# Designing a nanobody against a DUF1462 family protein

The target is a DUF1462 family protein from the Terrabacteria group, possibly a single domain of it: MEQPVTVRIFGTLIACREGTVDAWRDTAAFARRALGKRFGNRVAVEYYALFSPEMDRFPEVVALVAAGQGQVPLVFVEGELLSSGGKVSVPDIRRRLEAIGLKPQL

The starting binder is a nanobody, numbered sequentially rather than by an antibody scheme: EVQLVESGGGLVQPGGSLRLSCAASDYTLSLANVGWYRQAPGKGREFVAAIYTDGGTDYADSVKGRFTISRDNSKNTVYLQMNSLRAEDTAVYYCAADVPRGELKIYWGQGTQVTVSS

All structures and binding changes here are computed predictions, unconfirmed by measurement.

## 1. Tyr52→Phe

I'd call Tyr52→Phe neutral for predicted binding, so the starting design stays. In the binder's CDR2 loop, Tyr52 rests against target Leu13 and hydrogen-bonds to the backbone of target Phe51. Phenylalanine lacks the hydroxyl and keeps only the packing, which suggests that this hydrogen bond adds little.

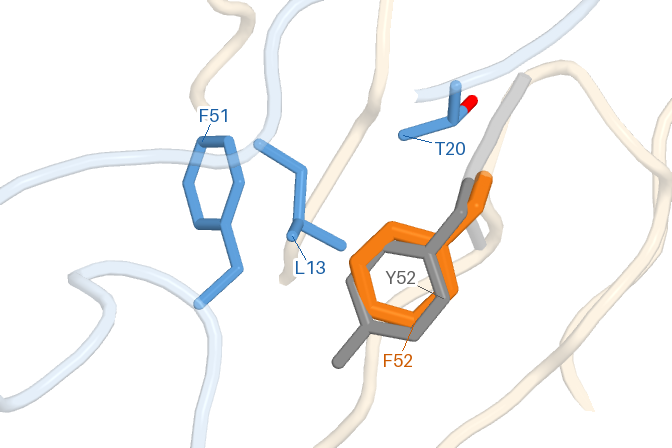
Tyr52→Phe, with the old side chain in gray, the new one in orange, and target Leu13, Thr20 and Phe51 in blue. The close-ups each come from a single predicted structure, whose polar contacts are dashed; the text counts only contacts that most of the models share.

## 2. Asp98→Lys

With Asp98→Lys on the binder, predicted affinity falls far below that of the best design so far. Asp98, in CDR3, hydrogen-bonds to target Thr12 and lies against target Thr12 and Phe51. Lysine is longer and reverses the charge, and either could disrupt that fit, but there is no reliable model of this complex to inspect.

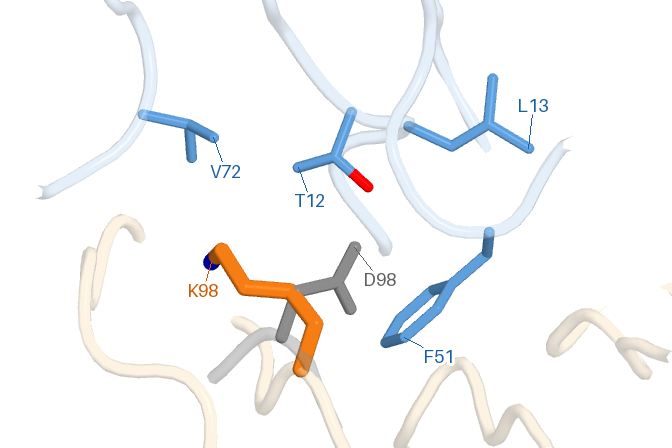
Asp98→Lys beside target Thr12, Leu13, Phe51 and Val72.

## 3. Tyr59→Asp

For Tyr59→Asp, modelled binding is essentially unchanged, and the mutation is not kept. Both residues only graze target Pro53 from CDR2, so the position is probably too peripheral for even a new charge to matter.

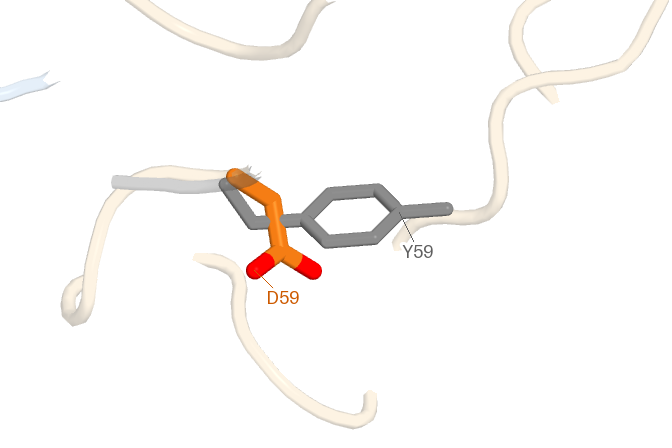
Tyr59→Asp, with no target residue near enough to be drawn.

## 4. Asp98→Asn

I'd call Asp98→Asn a loser for predicted binding. Asparagine preserves the contacts with target Thr12 and Phe51 and even adds a hydrogen bond to the backbone of target Leu13. The contacts therefore don't explain the loss. Since the two side chains are nearly the same shape, the negative charge may matter.

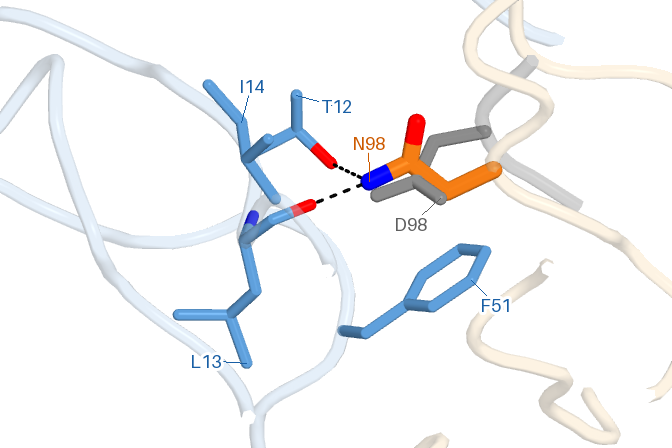
Asp98→Asn with target Thr12, Leu13, Ile14 and Phe51.

## 5. Tyr52→Ile and Glu103→Gln

With Tyr52→Ile and Glu103→Gln together, predicted affinity increases, and this candidate becomes the best design so far. Binder Ile52 still touches target Leu13 but gives up the hydrogen bond to target Phe51, against which binder Ala50 now settles. In CDR3, Glu103 has no steady partner, while its replacement just brushes target Gly86.

A smaller residue at 52 may let CDR2 sit closer, or removing the charge at 103 may help. Neither mutation is tested alone, so neither can take the credit.

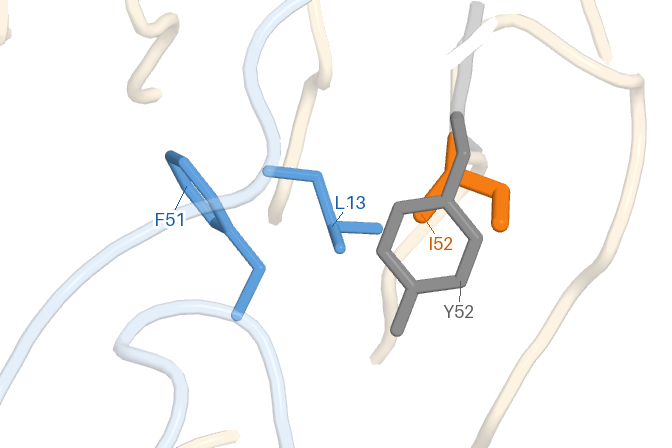
Tyr52→Ile next to target Leu13 and Phe51.

## 6. Thr53→Val

For Thr53→Val, computed binding holds about level, and threonine stays. In the best design so far, this CDR2 residue hydrogen-bonds to target Thr20. Valine has a methyl in place of the hydroxyl and leans on target Ala15 instead, apparently an even trade.

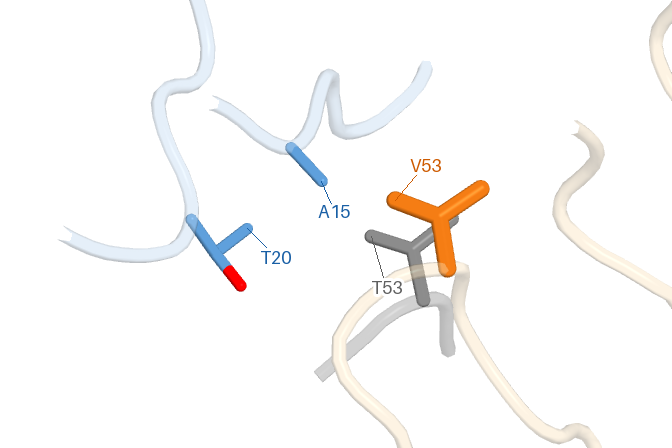
Thr53→Val with target Ala15 and Thr20.

## 7. Ala96→Arg

I'd count Ala96→Arg as a loss for predicted binding. Ala96, at the base of CDR3, touches target Phe51. Arginine keeps that contact and hydrogen-bonds to the backbone of target Leu50, but the binder shifts.

Binder Asn33 and Tyr37 lose their hydrogen bonds to the target backbone, and Tyr37 moves from target Val62 to Phe51. Binder Asp54 and Gln103 pick up target Thr20 and Gln71, respectively. Accommodating a long, charged side chain at this hydrophobic spot seems to cost more than the new contacts return.

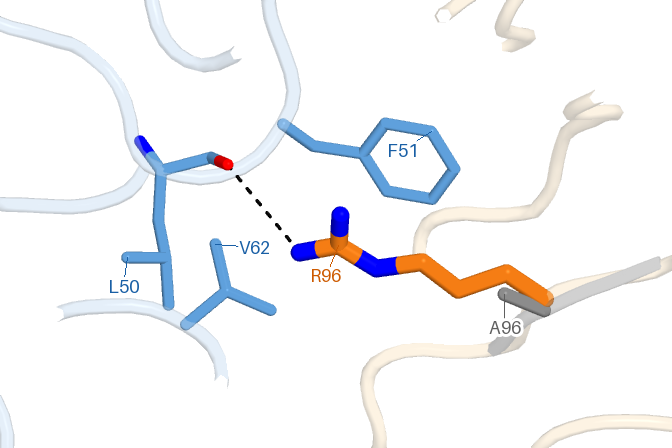
Ala96→Arg near target Leu50, Phe51 and Val62, with the old binder laid onto the new pose.

## 8. Ile106→Leu

With Ile106→Leu on the binder, expected affinity decreases. Ile106, in CDR3, nestles among target Leu50, Val65 and Val72. Leucine keeps Val65, exchanges the others for target Phe51, and makes a backbone hydrogen bond to target Gln71. These isomers differ in where they branch, so the patch appears sensitive to shape as well as hydrophobicity.

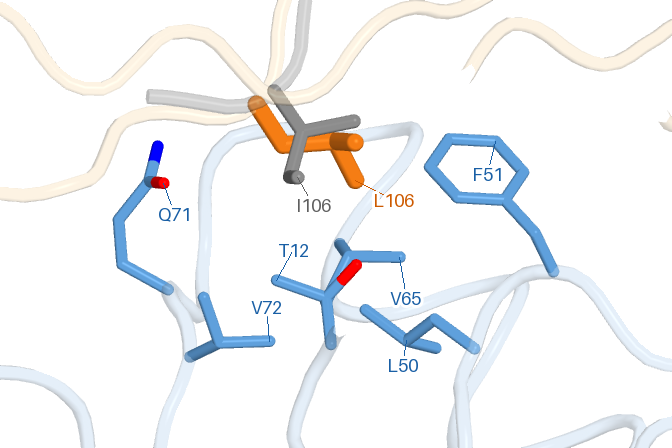
Ile106→Leu among target Leu50, Phe51, Val65, Gln71 and Val72.

## 9. Ala50→Phe

For Ala50→Phe, predicted binding deteriorates sharply. Either residue at this CDR2 position contacts target Phe51. With the added ring, binder Tyr37 also reaches Phe51, but binder Asn33 comes away from it and binder Ile52 leaves target Leu13. The likely problem is bulk that displaces neighbors.

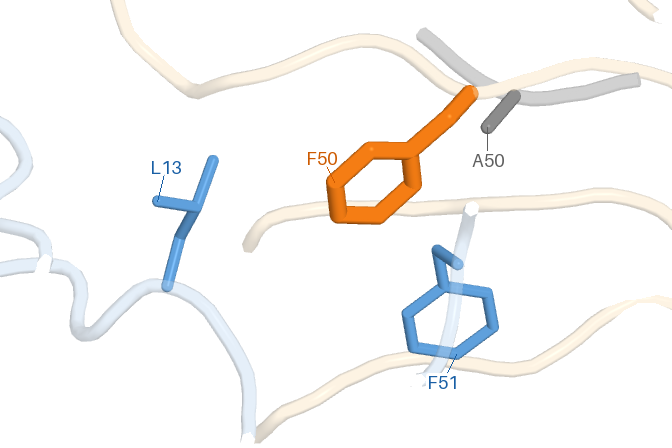
Ala50→Phe beside target Leu13 and Phe51.

## 10. Ala96→Val

I'd call Ala96→Val neutral for modelled binding, and it is not carried forward. Valine meets target Phe51 as alanine does, while binder Trp108 gains a contact with target Val62. There seems to be room for a little more hydrocarbon here, though valine brings no clear benefit.

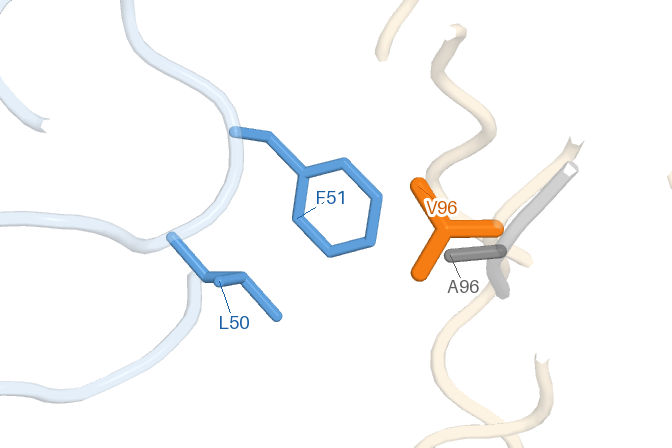
Ala96→Val with target Leu50 and Phe51.

## 11. Gly35→Tyr

With Gly35→Tyr on the binder, predicted affinity drops steeply. Gly35, in CDR1, makes only glancing contact with target Phe51, and the tyrosine candidate cannot be placed on the target with confidence. Glycine's lack of a side chain may be what leaves room for the target's ring.

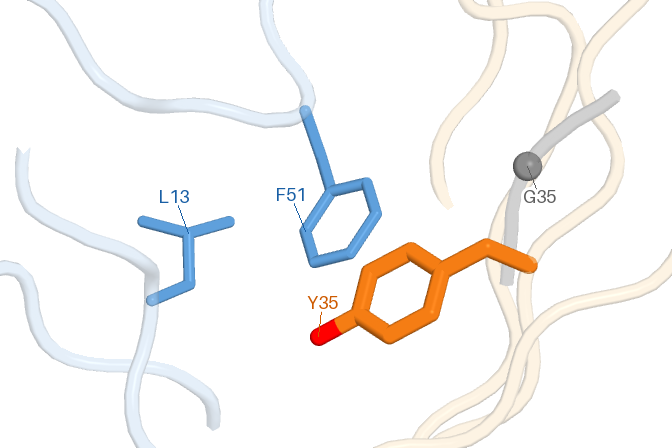
Gly35→Tyr near target Leu13 and Phe51.

## 12. Gly35→Ser

For Gly35→Ser, computed binding deteriorates severely, again with no trustworthy bound structure. Serine is small, so the trouble goes beyond tyrosine's bulk. There may be almost no space beside target Phe51, or the binder may need glycine's backbone flexibility.

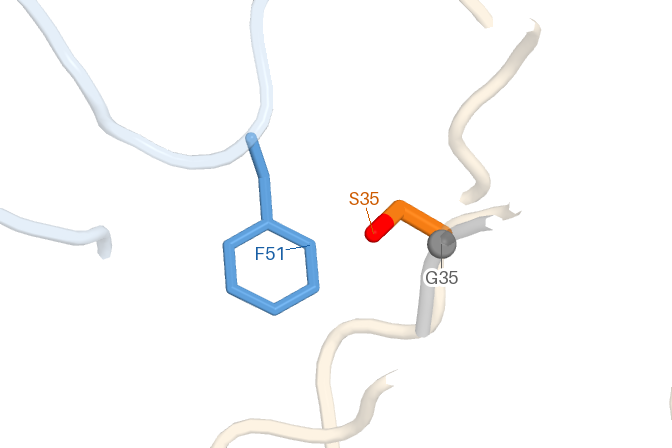
Gly35→Ser beside target Phe51.

## 13. Pro100→Arg

I'd call Pro100→Arg a winner for predicted binding, and it joins Ile52 and Gln103 in the best design so far. Pro100, in CDR3, has no lasting target contact, whereas arginine lies against target Ile14. Meanwhile binder Ile52 loosens from target Leu13, and binder Thr53 loses its hydrogen bond to target Thr20.

The new contact is not necessarily the cause. Proline restricts the backbone, so simply replacing it may let the loop settle better.

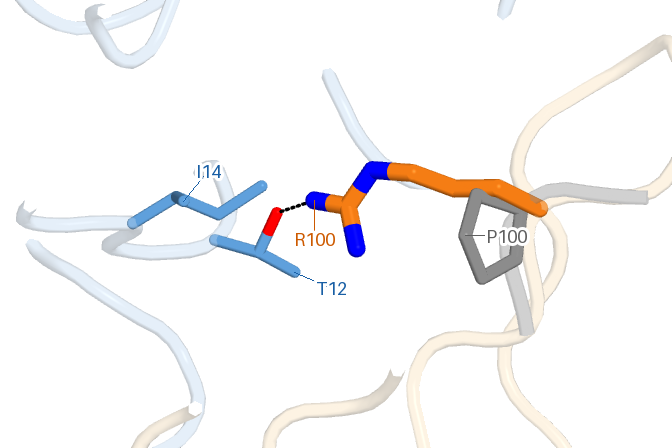
Pro100→Arg with target Thr12 and Ile14.

## 14. Ile106→Leu

With Ile106→Leu on the updated binder, predicted affinity decreases. This time leucine retains target Leu50, Val65 and the backbone hydrogen bond to target Gln71, yet it still trades target Val72 for Phe51. That exchange is common to both leucine candidates, which points to the Val72 contact as isoleucine's likely advantage.

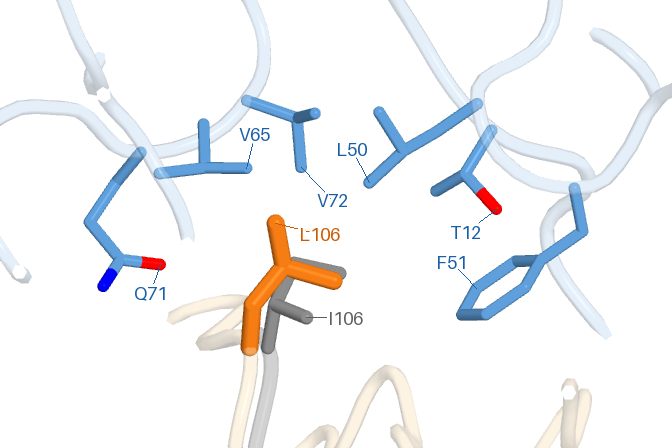
Ile106→Leu surrounded by target Leu50, Phe51, Val65, Gln71 and Val72.

## 15. Ala96→Leu

For Ala96→Leu, modelled binding improves, and the mutation is carried forward. Where alanine touches only target Phe51, leucine also reaches target Leu50, although binder Arg45 loses contact with target Val62. Leucine extends further than valine and lacks arginine's charge, so it plausibly fills this hydrophobic space better.

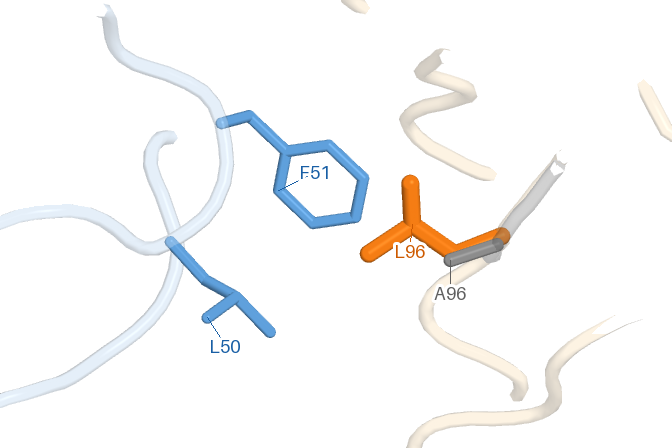
Ala96→Leu with target Leu50 and Phe51.

## 16. Asp98→Glu

I'd call Asp98→Glu a heavy loss for predicted binding. Glutamate keeps the charge and still lies against target Thr12 and Phe51, but the hydrogen bond to Thr12 disappears. A new contact between binder Trp108 and target Val62 does not compensate. Read alongside asparagine, this suggests that the site needs both aspartate's charge and its short reach.

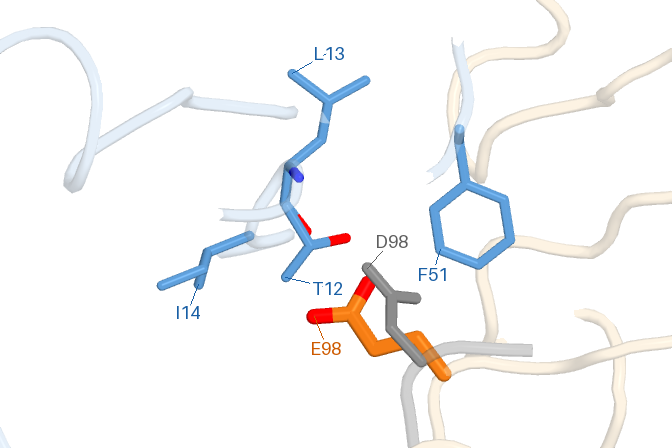
Asp98→Glu beside target Thr12, Leu13, Ile14 and Phe51.

## 17. Ile52→Phe and Asp98→Trp

With Ile52→Phe and Asp98→Trp together, expected affinity falls far below that of the best design so far, and no dependable pose emerges. Beforehand, binder Ile52 only skims target Leu13 and Ala15, while binder Asp98 hydrogen-bonds to target Thr12 and touches target Phe51. The earlier losses at 98 make tryptophan the likelier cause, but this candidate cannot separate the two mutations.

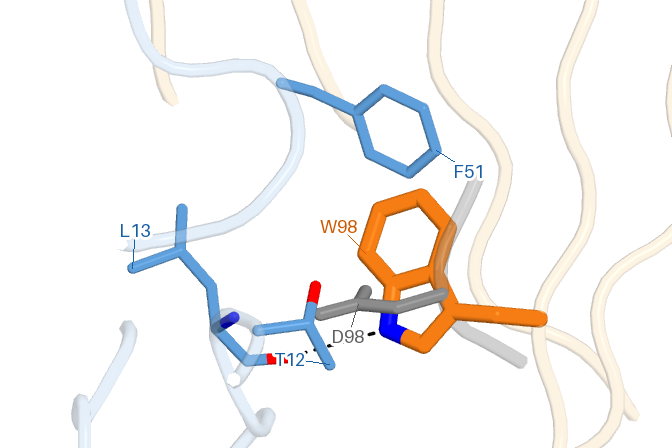
Asp98→Trp near target Thr12, Leu13 and Phe51.

## 18. Arg100→Asn

For Arg100→Asn, predicted binding remains about the same, so arginine stays. Asparagine gives up target Ile14 and only brushes target Val21. Binder Lys105 and Trp108 gain contacts with target Gln71 and Val62, while binder Leu96 and Leu104 lose theirs with target Leu50 and Val72, respectively. These shifts may cancel out, and the tie fits the idea that removing proline matters more than touching Ile14.

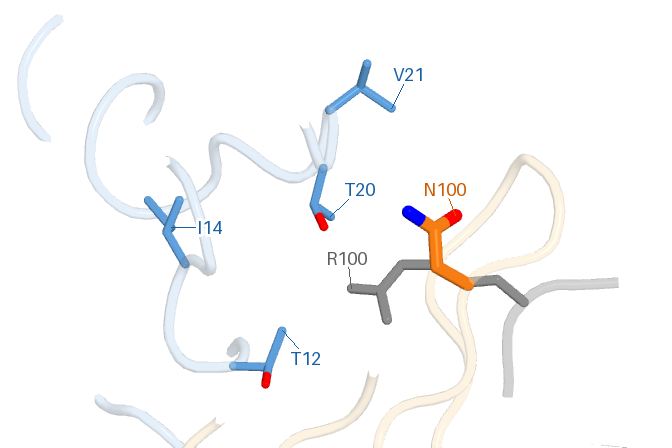
Arg100→Asn with target Thr12, Ile14, Thr20 and Val21.

## 19. Gly35→Val

I'd count Gly35→Val as a large loss for predicted binding. Valine presses against target Phe51, which glycine scarcely reaches. Binder Leu96 loses target Leu50, while binder Trp108 gains target Val62. With aromatic, small polar and aliphatic replacements all faring badly, the new contact at 35 probably reflects crowding.

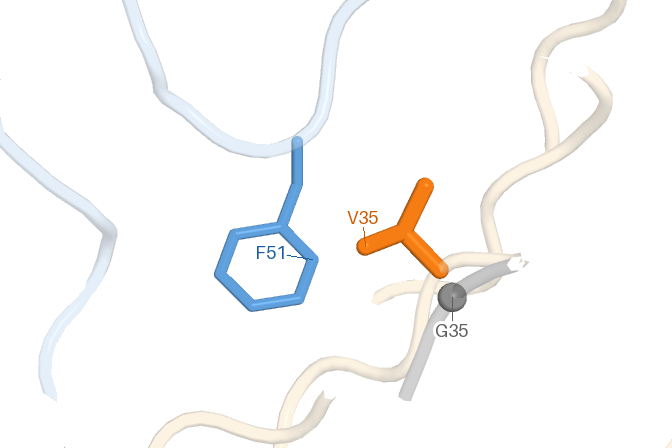
Gly35→Val beside target Phe51.

## What this target wants from a binder

The best design overall is candidate 15, which carries Tyr52→Ile, Ala96→Leu, Pro100→Arg and Glu103→Gln. It is predicted to bind far better than the starting design, and its interface is modelled with confidence.

Its sequence is: EVQLVESGGGLVQPGGSLRLSCAASDYTLSLANVGWYRQAPGKGREFVAAIITDGGTDYADSVKGRFTISRDNSKNTVYLQMNSLRAEDTAVYYCLADVRRGQLKIYWGQGTQVTVSS

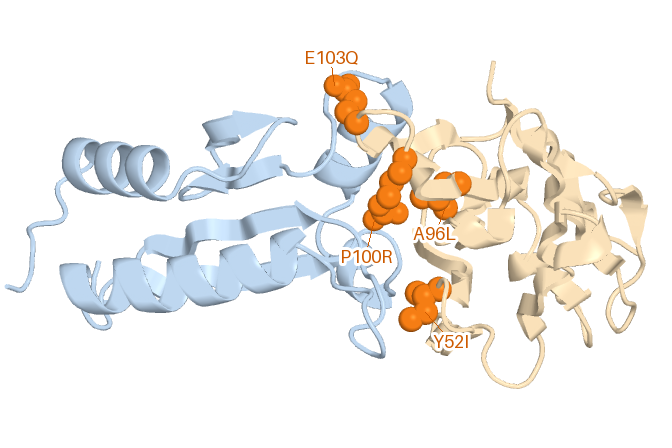
The final complex, with the target in pale blue, the binder in pale orange, and side chains that differ from the start as orange spheres.

The predictions favor a close, largely hydrophobic fit around target Leu50 and Phe51. On the binder, that means leucine at 96, a small alanine at 50 and glycine at 35. Nearby, they favor aspartate at 98, hydrogen-bonded to target Thr12, and isoleucine at 106, against target Leu50, Val65 and Val72. Arginine and asparagine serve about equally at binder position 100, Ile52 and Gln103 are supported only as a pair, and positions 53 and 59 tolerate the mutations tried.

Binder Asn33 and Tyr37 hydrogen-bond to the target backbone, binder Phe47 covers target Phe51 through Pro53, and binder Arg45 and Trp108 meet target Ala66. These residues help form the modelled interface, but their preferences are untested.

The predictions argue against adding a side chain at binder position 35, an aromatic ring at 50 or arginine at 96. They also disfavor even conservative replacements of binder Asp98 and Ile106, where the exact side chain appears to count for more than an extra contact.